Client: The target is a bacterial ferredoxin, with this sequence: MIVHYGYLDASGEYFITVDDSKCSVCEEKGCIKACPKSILVERENDYGEKVMVVKDEIRKMLKYVCSECKPSVNRLPLPCVTACPYDAITHSW

The starting antibody Fv is: VH: QVQLQESGPGLVKPSQTLSLTCSFSGFSLDTSGYALGWIRQPSGKGLEWLAHIFSKGFTIYNPSLKSRLTISKDTSKNQVSLKITSVTAADTAVYFCARENNSLNAFDDWGQGTLVTVSS VL: DIQMTQSTSSLSASVGDRVTITCRASQDIDNLLSWYQQKPGKAVKLLIYYASKLQSGVPSRFSGSGSGTDYTLTISSLQQEDFATYFCLQSRRYPLTFGQGTKLEIK

A model of the two together, with the target as the first chain:
Amino acid sequence: MIVHYGYLDASGEYFITVDDSKCSVCEEKGCIKACPKSILVERENDYGEKVMVVKDEIRKMLKYVCSECKPSVNRLPLPCVTACPYDAITHSW
Amino acid sequence: QVQLQESGPGLVKPSQTLSLTCSFSGFSLDTSGYALGWIRQPSGKGLEWLAHIFSKGFTIYNPSLKSRLTISKDTSKNQVSLKITSVTAADTAVYFCARENNSLNAFDDWGQGTLVTVSS
Amino acid sequence: DIQMTQSTSSLSASVGDRVTITCRASQDIDNLLSWYQQKPGKAVKLLIYYASKLQSGVPSRFSGSGSGTDYTLTISSLQQEDFATYFCLQSRRYPLTFGQGTKLEIK
């Protein structure tokens, strides 16, 4: 299951995407600790799998919450993406 | 252009270790959203997925082979290898390596396969 | 494990025919299904991913449909080069599992 957390507005698409088929094989989920804003948590999905999700209250604020990791110049690899051993996390922006 | 090429011993005796190598070009396994998998096909039969290795070196194995499998990579040589220990006639098959594109959740490029026969 | 069933092992058809090949999963795979074409002596080719998305370079006569547990590959007008074996793959859960294959033969 591919799950998109975020929103679309006039300026663009702001989604963090999780591939549950890959995320579910990961025990540690280092992505949760790697996020400097602590917006990621582990939850059980409808298939009974433990997966990373974006906190409900943050989902409509991702453009702004993730801005520290996404400067307009000299942007580094994203901490959450880099910490994922199974390449289960992508960002639309 | 993406290319994958399997190489293996052709013939292996029972109880020995089967070693296979996948050499690839046209993509990087250490910096992208790709994984590499091994799939086999016994003569006249269906495909069986064996193992995956991801860009960061993490692996997933088919549990049906009960830990006989080891997959590893050498990104400096653009190679991935598979070892199968304690082979029997049931391991006779054509062995494929294939690239999984993580955004597609599908094997978007395959090698042509290499036949391995286990015979005494 | 998720089992994939292709109930038809072979089909006979003529050039120009509309052909459908079905694949059933033992549980919901949430459209994480792909279709492949296998010909003797050639590399396996991806046709369809996410149940219905056409892979780049694949002719538009190929299409996929379905959801949940039931999936279909359709060839709208069969060509000479389409005689091959077709496999489905589920990628919802490891171990990844293939259907048994459906061989498409010249009538």

Consultant: Every structure and every change in binding described here is a prediction, not a measurement.

Client: Numbering each chain sequentially, the first step is VL R93N. In CDR-L3, R93 forms a salt bridge with target E49 and hydrogen-bonds to the backbone of target Y47. What happens?

Consultant: It is expected to hurt badly. No reliable binding mode emerges. Asparagine is short and neutral, so it probably cannot replace arginine's reach or its attraction to E49.

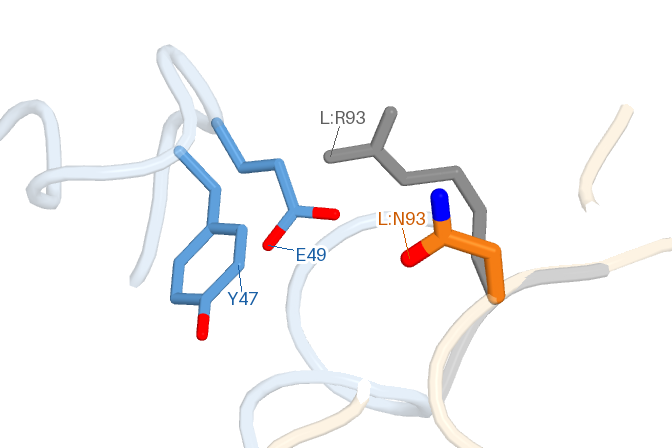
VL R93N overlaid on the reference pose near target Y47 and E49, with the old side chain gray, the new one orange and target residues blue. These views use one predicted model apiece and draw its polar contacts as dashes; the text counts only contacts that most of the models share.

Client: What about VL R93Y with VL Y94L? R93 has those same partners, and Y94 rests against V25 in a target helix.

Consultant: The calculation strongly disfavors the pair, and the placement of the antibody is uncertain. Losing the positive charge at 93 is a plausible cause again, though the leucine may contribute.

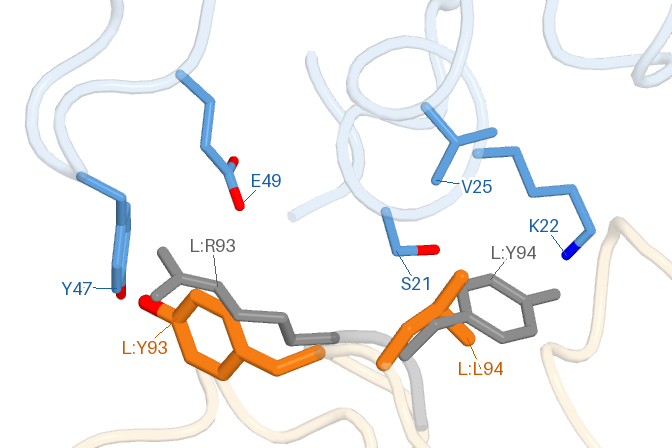
VL R93Y and Y94L overlaid on the reference pose, with target S21, K22, V25, Y47 and E49.

Client: Next is VH F54S in CDR-H2, where the phenylalanine lies against target K22 and Y86.

Consultant: The predicted effect is strongly negative, with no dependable pose. Serine gives up the ring's nonpolar surface, and in this loop context apparently gains nothing in return.

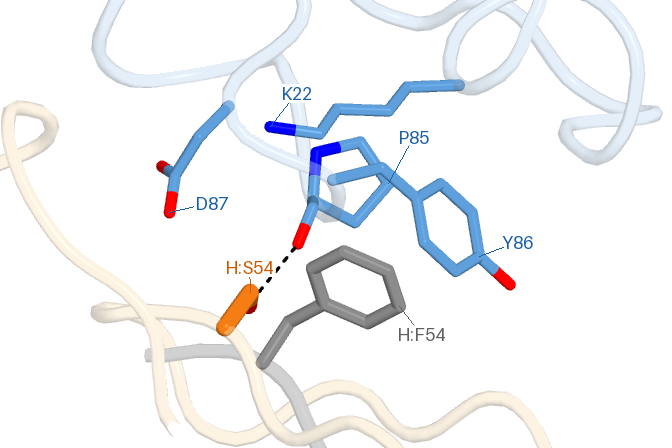
VH F54S with target K22, P85, Y86 and D87.

Client: Suppose VH F54S comes with VH N105R? In CDR-H3, N105 hydrogen-bonds to target D19 and K22.

Consultant: That variant is far inferior by the score and has no trustworthy pose. Since F54S alone behaves the same way, this says little about the arginine.

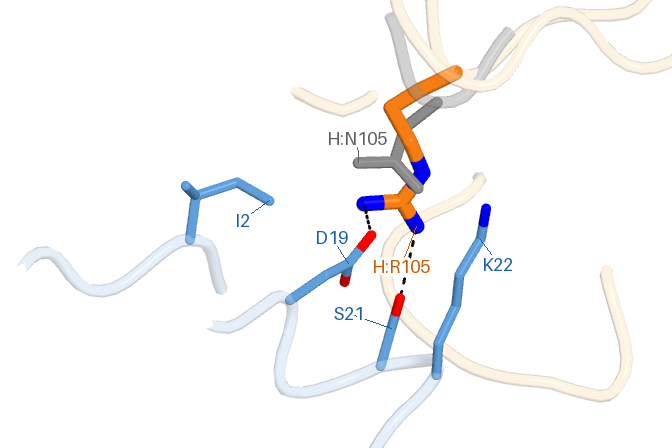
VH N105R with target I2, D19, S21 and K22.

Client: And VH N102D? This CDR-H3 asparagine contacts target K22 and hydrogen-bonds to target D87.

Consultant: It is expected to reduce affinity sharply. The complex is not modelled convincingly, but aspartate would trade a hydrogen-bond donor for a negative charge beside D87. That may outweigh any attraction to K22.

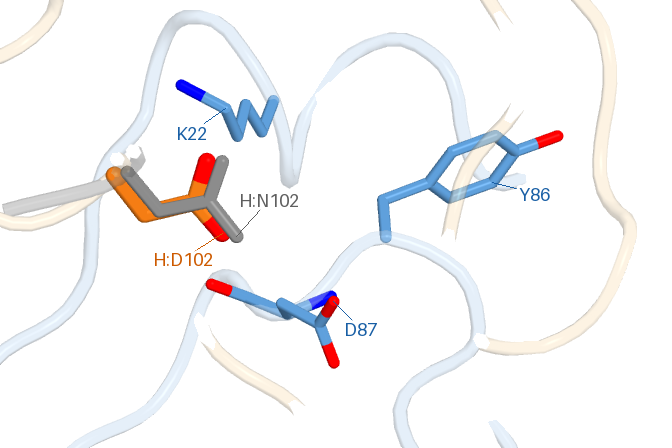
VH N102D overlaid on the reference pose, with target K22, Y86 and D87.

Client: Now take VH F54S with VH T59G. F54 contacts target K22 and Y86, while T59, also in CDR-H2, only grazes Y86.

Consultant: This pair is strongly favored by the calculation and becomes the reference. VH S54 hydrogen-bonds to the backbone of target P85 and still contacts Y86, which G59 only brushes. VH S55 adds a hydrogen bond from its backbone to target D87, and VH K56 adds one to the backbone of target V81. VL Y94 gains contact with target S21, while VL D30 loses target M1.

Glycine at 59 thus reverses the result of F54S alone, perhaps by letting CDR-H2 bend to fit the target loop from C84 to D87. T59G is not tested alone, so whether it needs the serine is unknown.

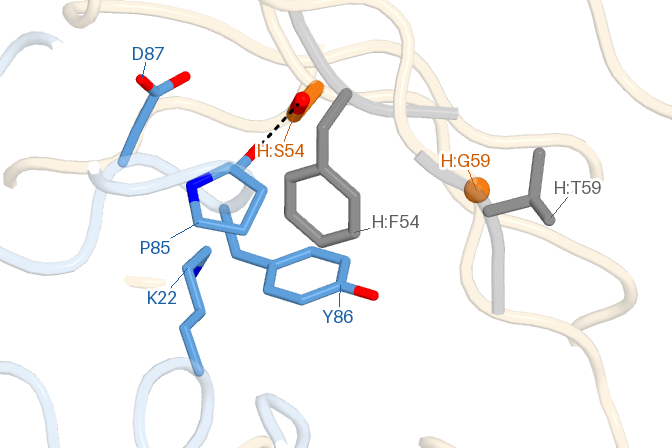
VH F54S and T59G with target K22, P85, Y86 and D87.

Client: How does VH G59A compare, given that the glycine hardly touches target Y86?

Consultant: It is inferior by the score, so glycine stays. Alanine makes the same marginal contact, which leaves the loss unexplained by contacts. A preference for glycine's backbone freedom would fit both this and the threonine result.

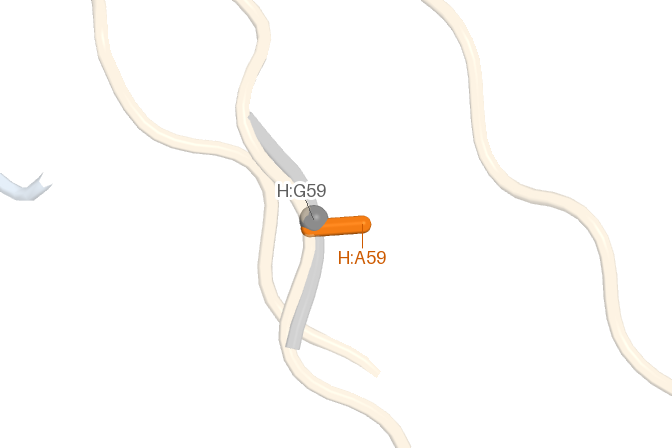
VH G59A, with no target residue close enough to be drawn.

Client: Consider VH S32R with VH N102K. S32 in CDR-H1 sits against target D87, and N102 now only skims target K22 and D87.

Consultant: Together they are expected to hurt greatly, and no credible pose is found. Positive charges might seem suited to D87, but these long side chains could crowd it, and lysine at 102 could repel K22. Neither mutation can be singled out.

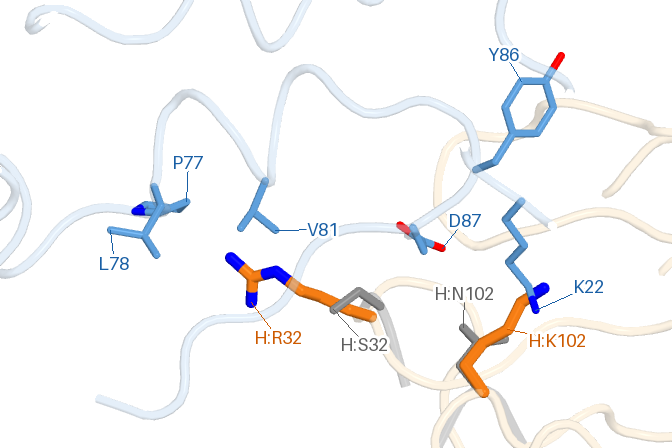
VH S32R and N102K overlaid on the reference pose, with target K22, P77, L78, V81, Y86 and D87.

Client: What does VH S55F do? The serine hydrogen-bonds to target D87 through both its side chain and its backbone.

Consultant: A large drop in affinity is expected, with the binding mode unresolved. Phenylalanine has no hydroxyl for D87, and its bulk probably disturbs the close approach of CDR-H2.

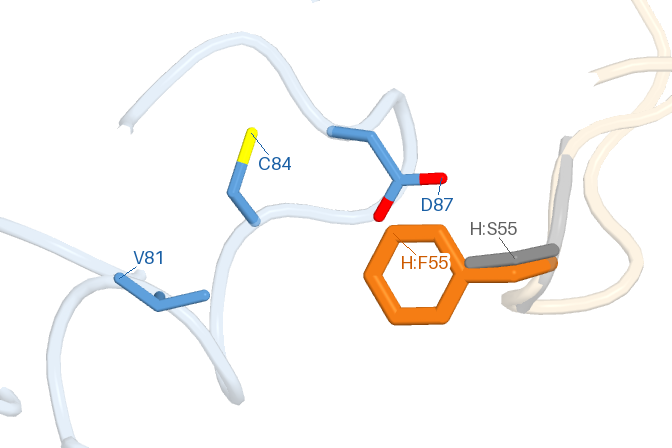
VH S55F overlaid on the reference pose, with target V81, C84 and D87.

Client: What about VH N105R as a single mutation? In the current reference, N105 hydrogen-bonds to target D19.

Consultant: The predicted effect is positive, and the reference now carries R105 along with S54 and G59. The arginine forms a salt bridge with D19, on a target strand, and VH N102 gains a hydrogen bond to target K22. These gains seem to outweigh having R105 near the like charge of K22. The earlier pairing with F54S lacked G59, which may have masked the benefit.

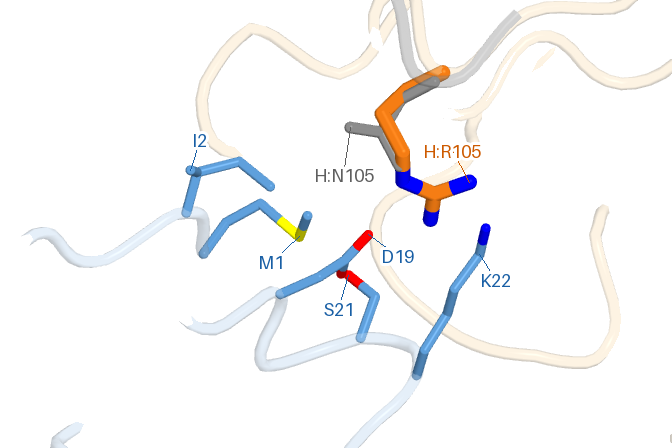
VH N105R with target M1, I2, D19, S21 and K22.

Client: The next step combines VH K56I and VL L32I. K56 forms a salt bridge with target D87, contacts T82 and hydrogen-bonds to the backbones of V81 and C84. L32, in CDR-L1, has only slight contact with target M1 and S21.

Consultant: The combination is heavily disfavored by the calculation, which settles on no firm pose. I suspect K56I, since isoleucine cannot supply the lysine's polar interactions, but the mutations are not tested separately.

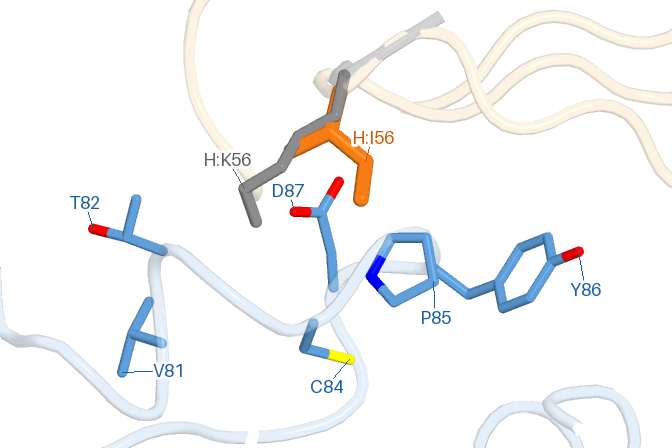
VH K56I overlaid on the reference pose, with target V81, T82, C84, P85, Y86 and D87.

Client: How about VH I60V with VL Y50F? I60 nestles against target V25 and Y86, and Y50 in CDR-L2 scarcely reaches target I2.

Consultant: By the score, this is far inferior. Yet V60 keeps both partners, F50 rests against I2, and VL Y94 gains a hydrogen bond to target K22. The contacts do not explain the loss, and either mutation could be responsible.

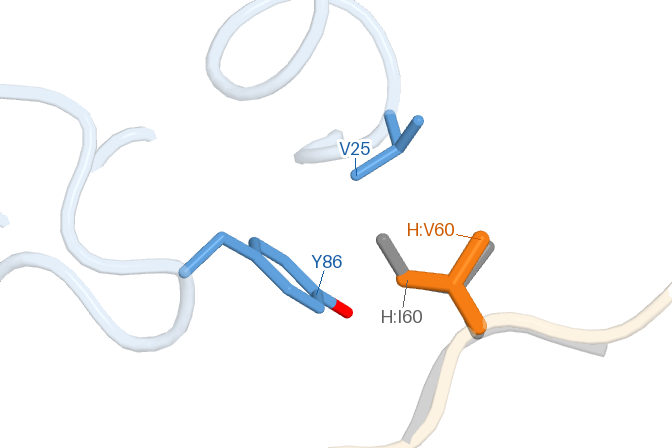
VH I60V with target V25 and Y86.

Client: And VH G59D, replacing the glycine that just brushes target Y86?

Consultant: It is expected to hurt severely, leaving no reliable pose. Like alanine and threonine, aspartate restricts the backbone more than glycine does, and its charge may add a further cost.

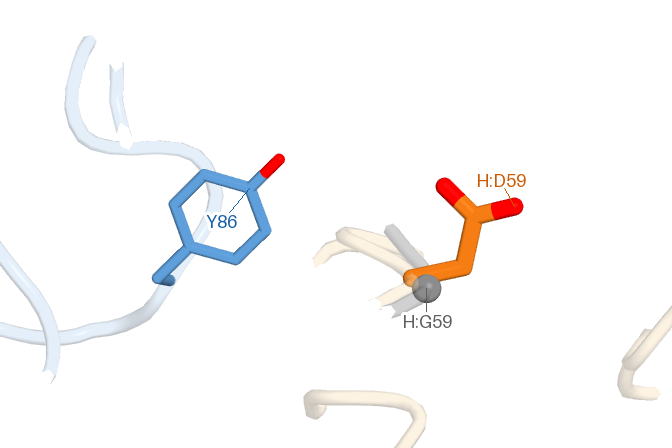
VH G59D overlaid on the reference pose, with target Y86.

Client: Take VH S32R with VH K56G. S32 contacts target D87, and K56 engages target V81, T82, C84 and D87.

Consultant: Here the predicted effect is very negative, and the docking is uncertain. Glycine removes the whole lysine side chain, and arginine at 32 apparently cannot stand in for it. The arginine may also do harm itself.

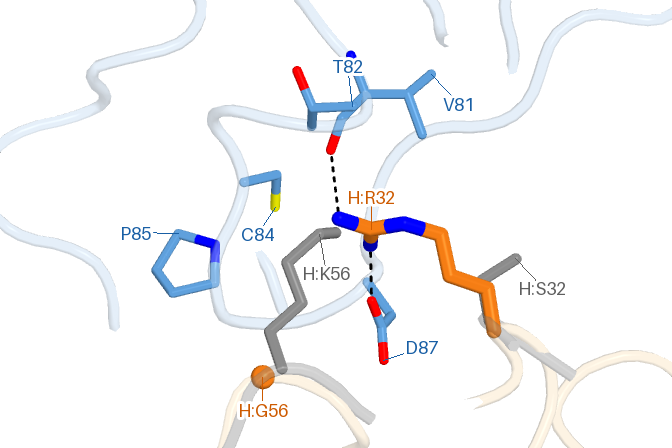
VH S32R and K56G with target V81, T82, C84, P85 and D87.

Client: What of VL Y94T? The tyrosine now lies across target S21, K22 and V25.

Consultant: The calculation disfavors it by a wide margin and gives no convincing pose. Threonine is probably too small to cover that helical surface. The earlier leucine also lacked the ring, although it came with another mutation.

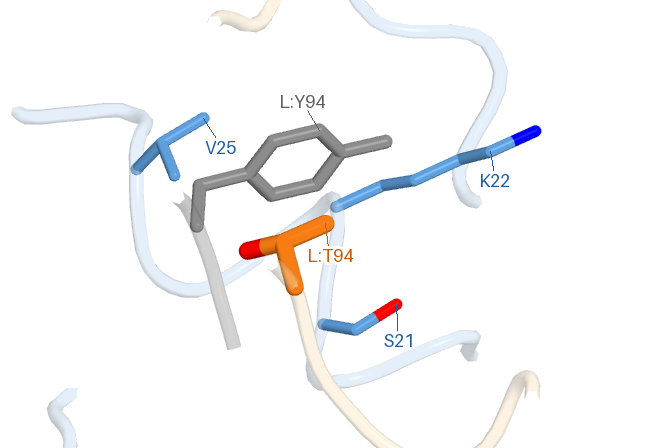
VL Y94T with target S21, K22 and V25.

Client: Which design is best overall?

Consultant: The one carrying VH F54S, T59G and N105R. It is far superior to the start by the score, and its interface is predicted with confidence. Its sequence is: VH: QVQLQESGPGLVKPSQTLSLTCSFSGFSLDTSGYALGWIRQPSGKGLEWLAHISSKGFGIYNPSLKSRLTISKDTSKNQVSLKITSVTAADTAVYFCARENNSLRAFDDWGQGTLVTVSS VL: DIQMTQSTSSLSASVGDRVTITCRASQDIDNLLSWYQQKPGKAVKLLIYYASKLQSGVPSRFSGSGSGTDYTLTISSLQQEDFATYFCLQSRRYPLTFGQGTKLEIK

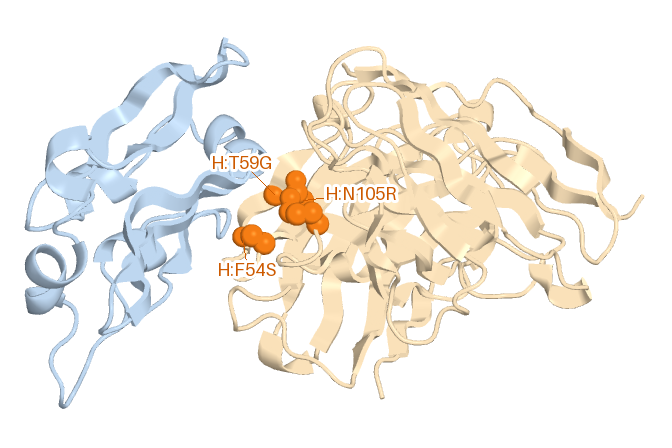
The whole final complex, with the target pale blue, the binder pale orange and side chains that differ from the start as orange spheres.

Client: So what does this target want from a binder?

Consultant: The predictions favor hydrogen-bond donors around the target stretch from V81 to D87: serine at VH 55, lysine at VH 56, and serine at VH 54 provided that VH 59 is glycine. Beside them, nonpolar VH F58 covers target P85 and Y86, and VH I60 covers V25 and Y86.

They also favor matched charges, with VH R105 facing target D19, VH E100 facing K22, and VL R92 and R93 facing E49, though E100, R92 and F58 are never varied. Neutral VH N102 suits the spot between target K22 and D87, and the large ring of VL Y94 suits the helix bearing S21 and V25.

The calculations argue against a side chain at VH 59, bulk at VH 55, an acid at VH 102, a small residue at VL 94 and losing the charge at VL 93. Replacing VH K56 or putting arginine at VH 32 also looks unfavorable, though that evidence comes only from paired mutations.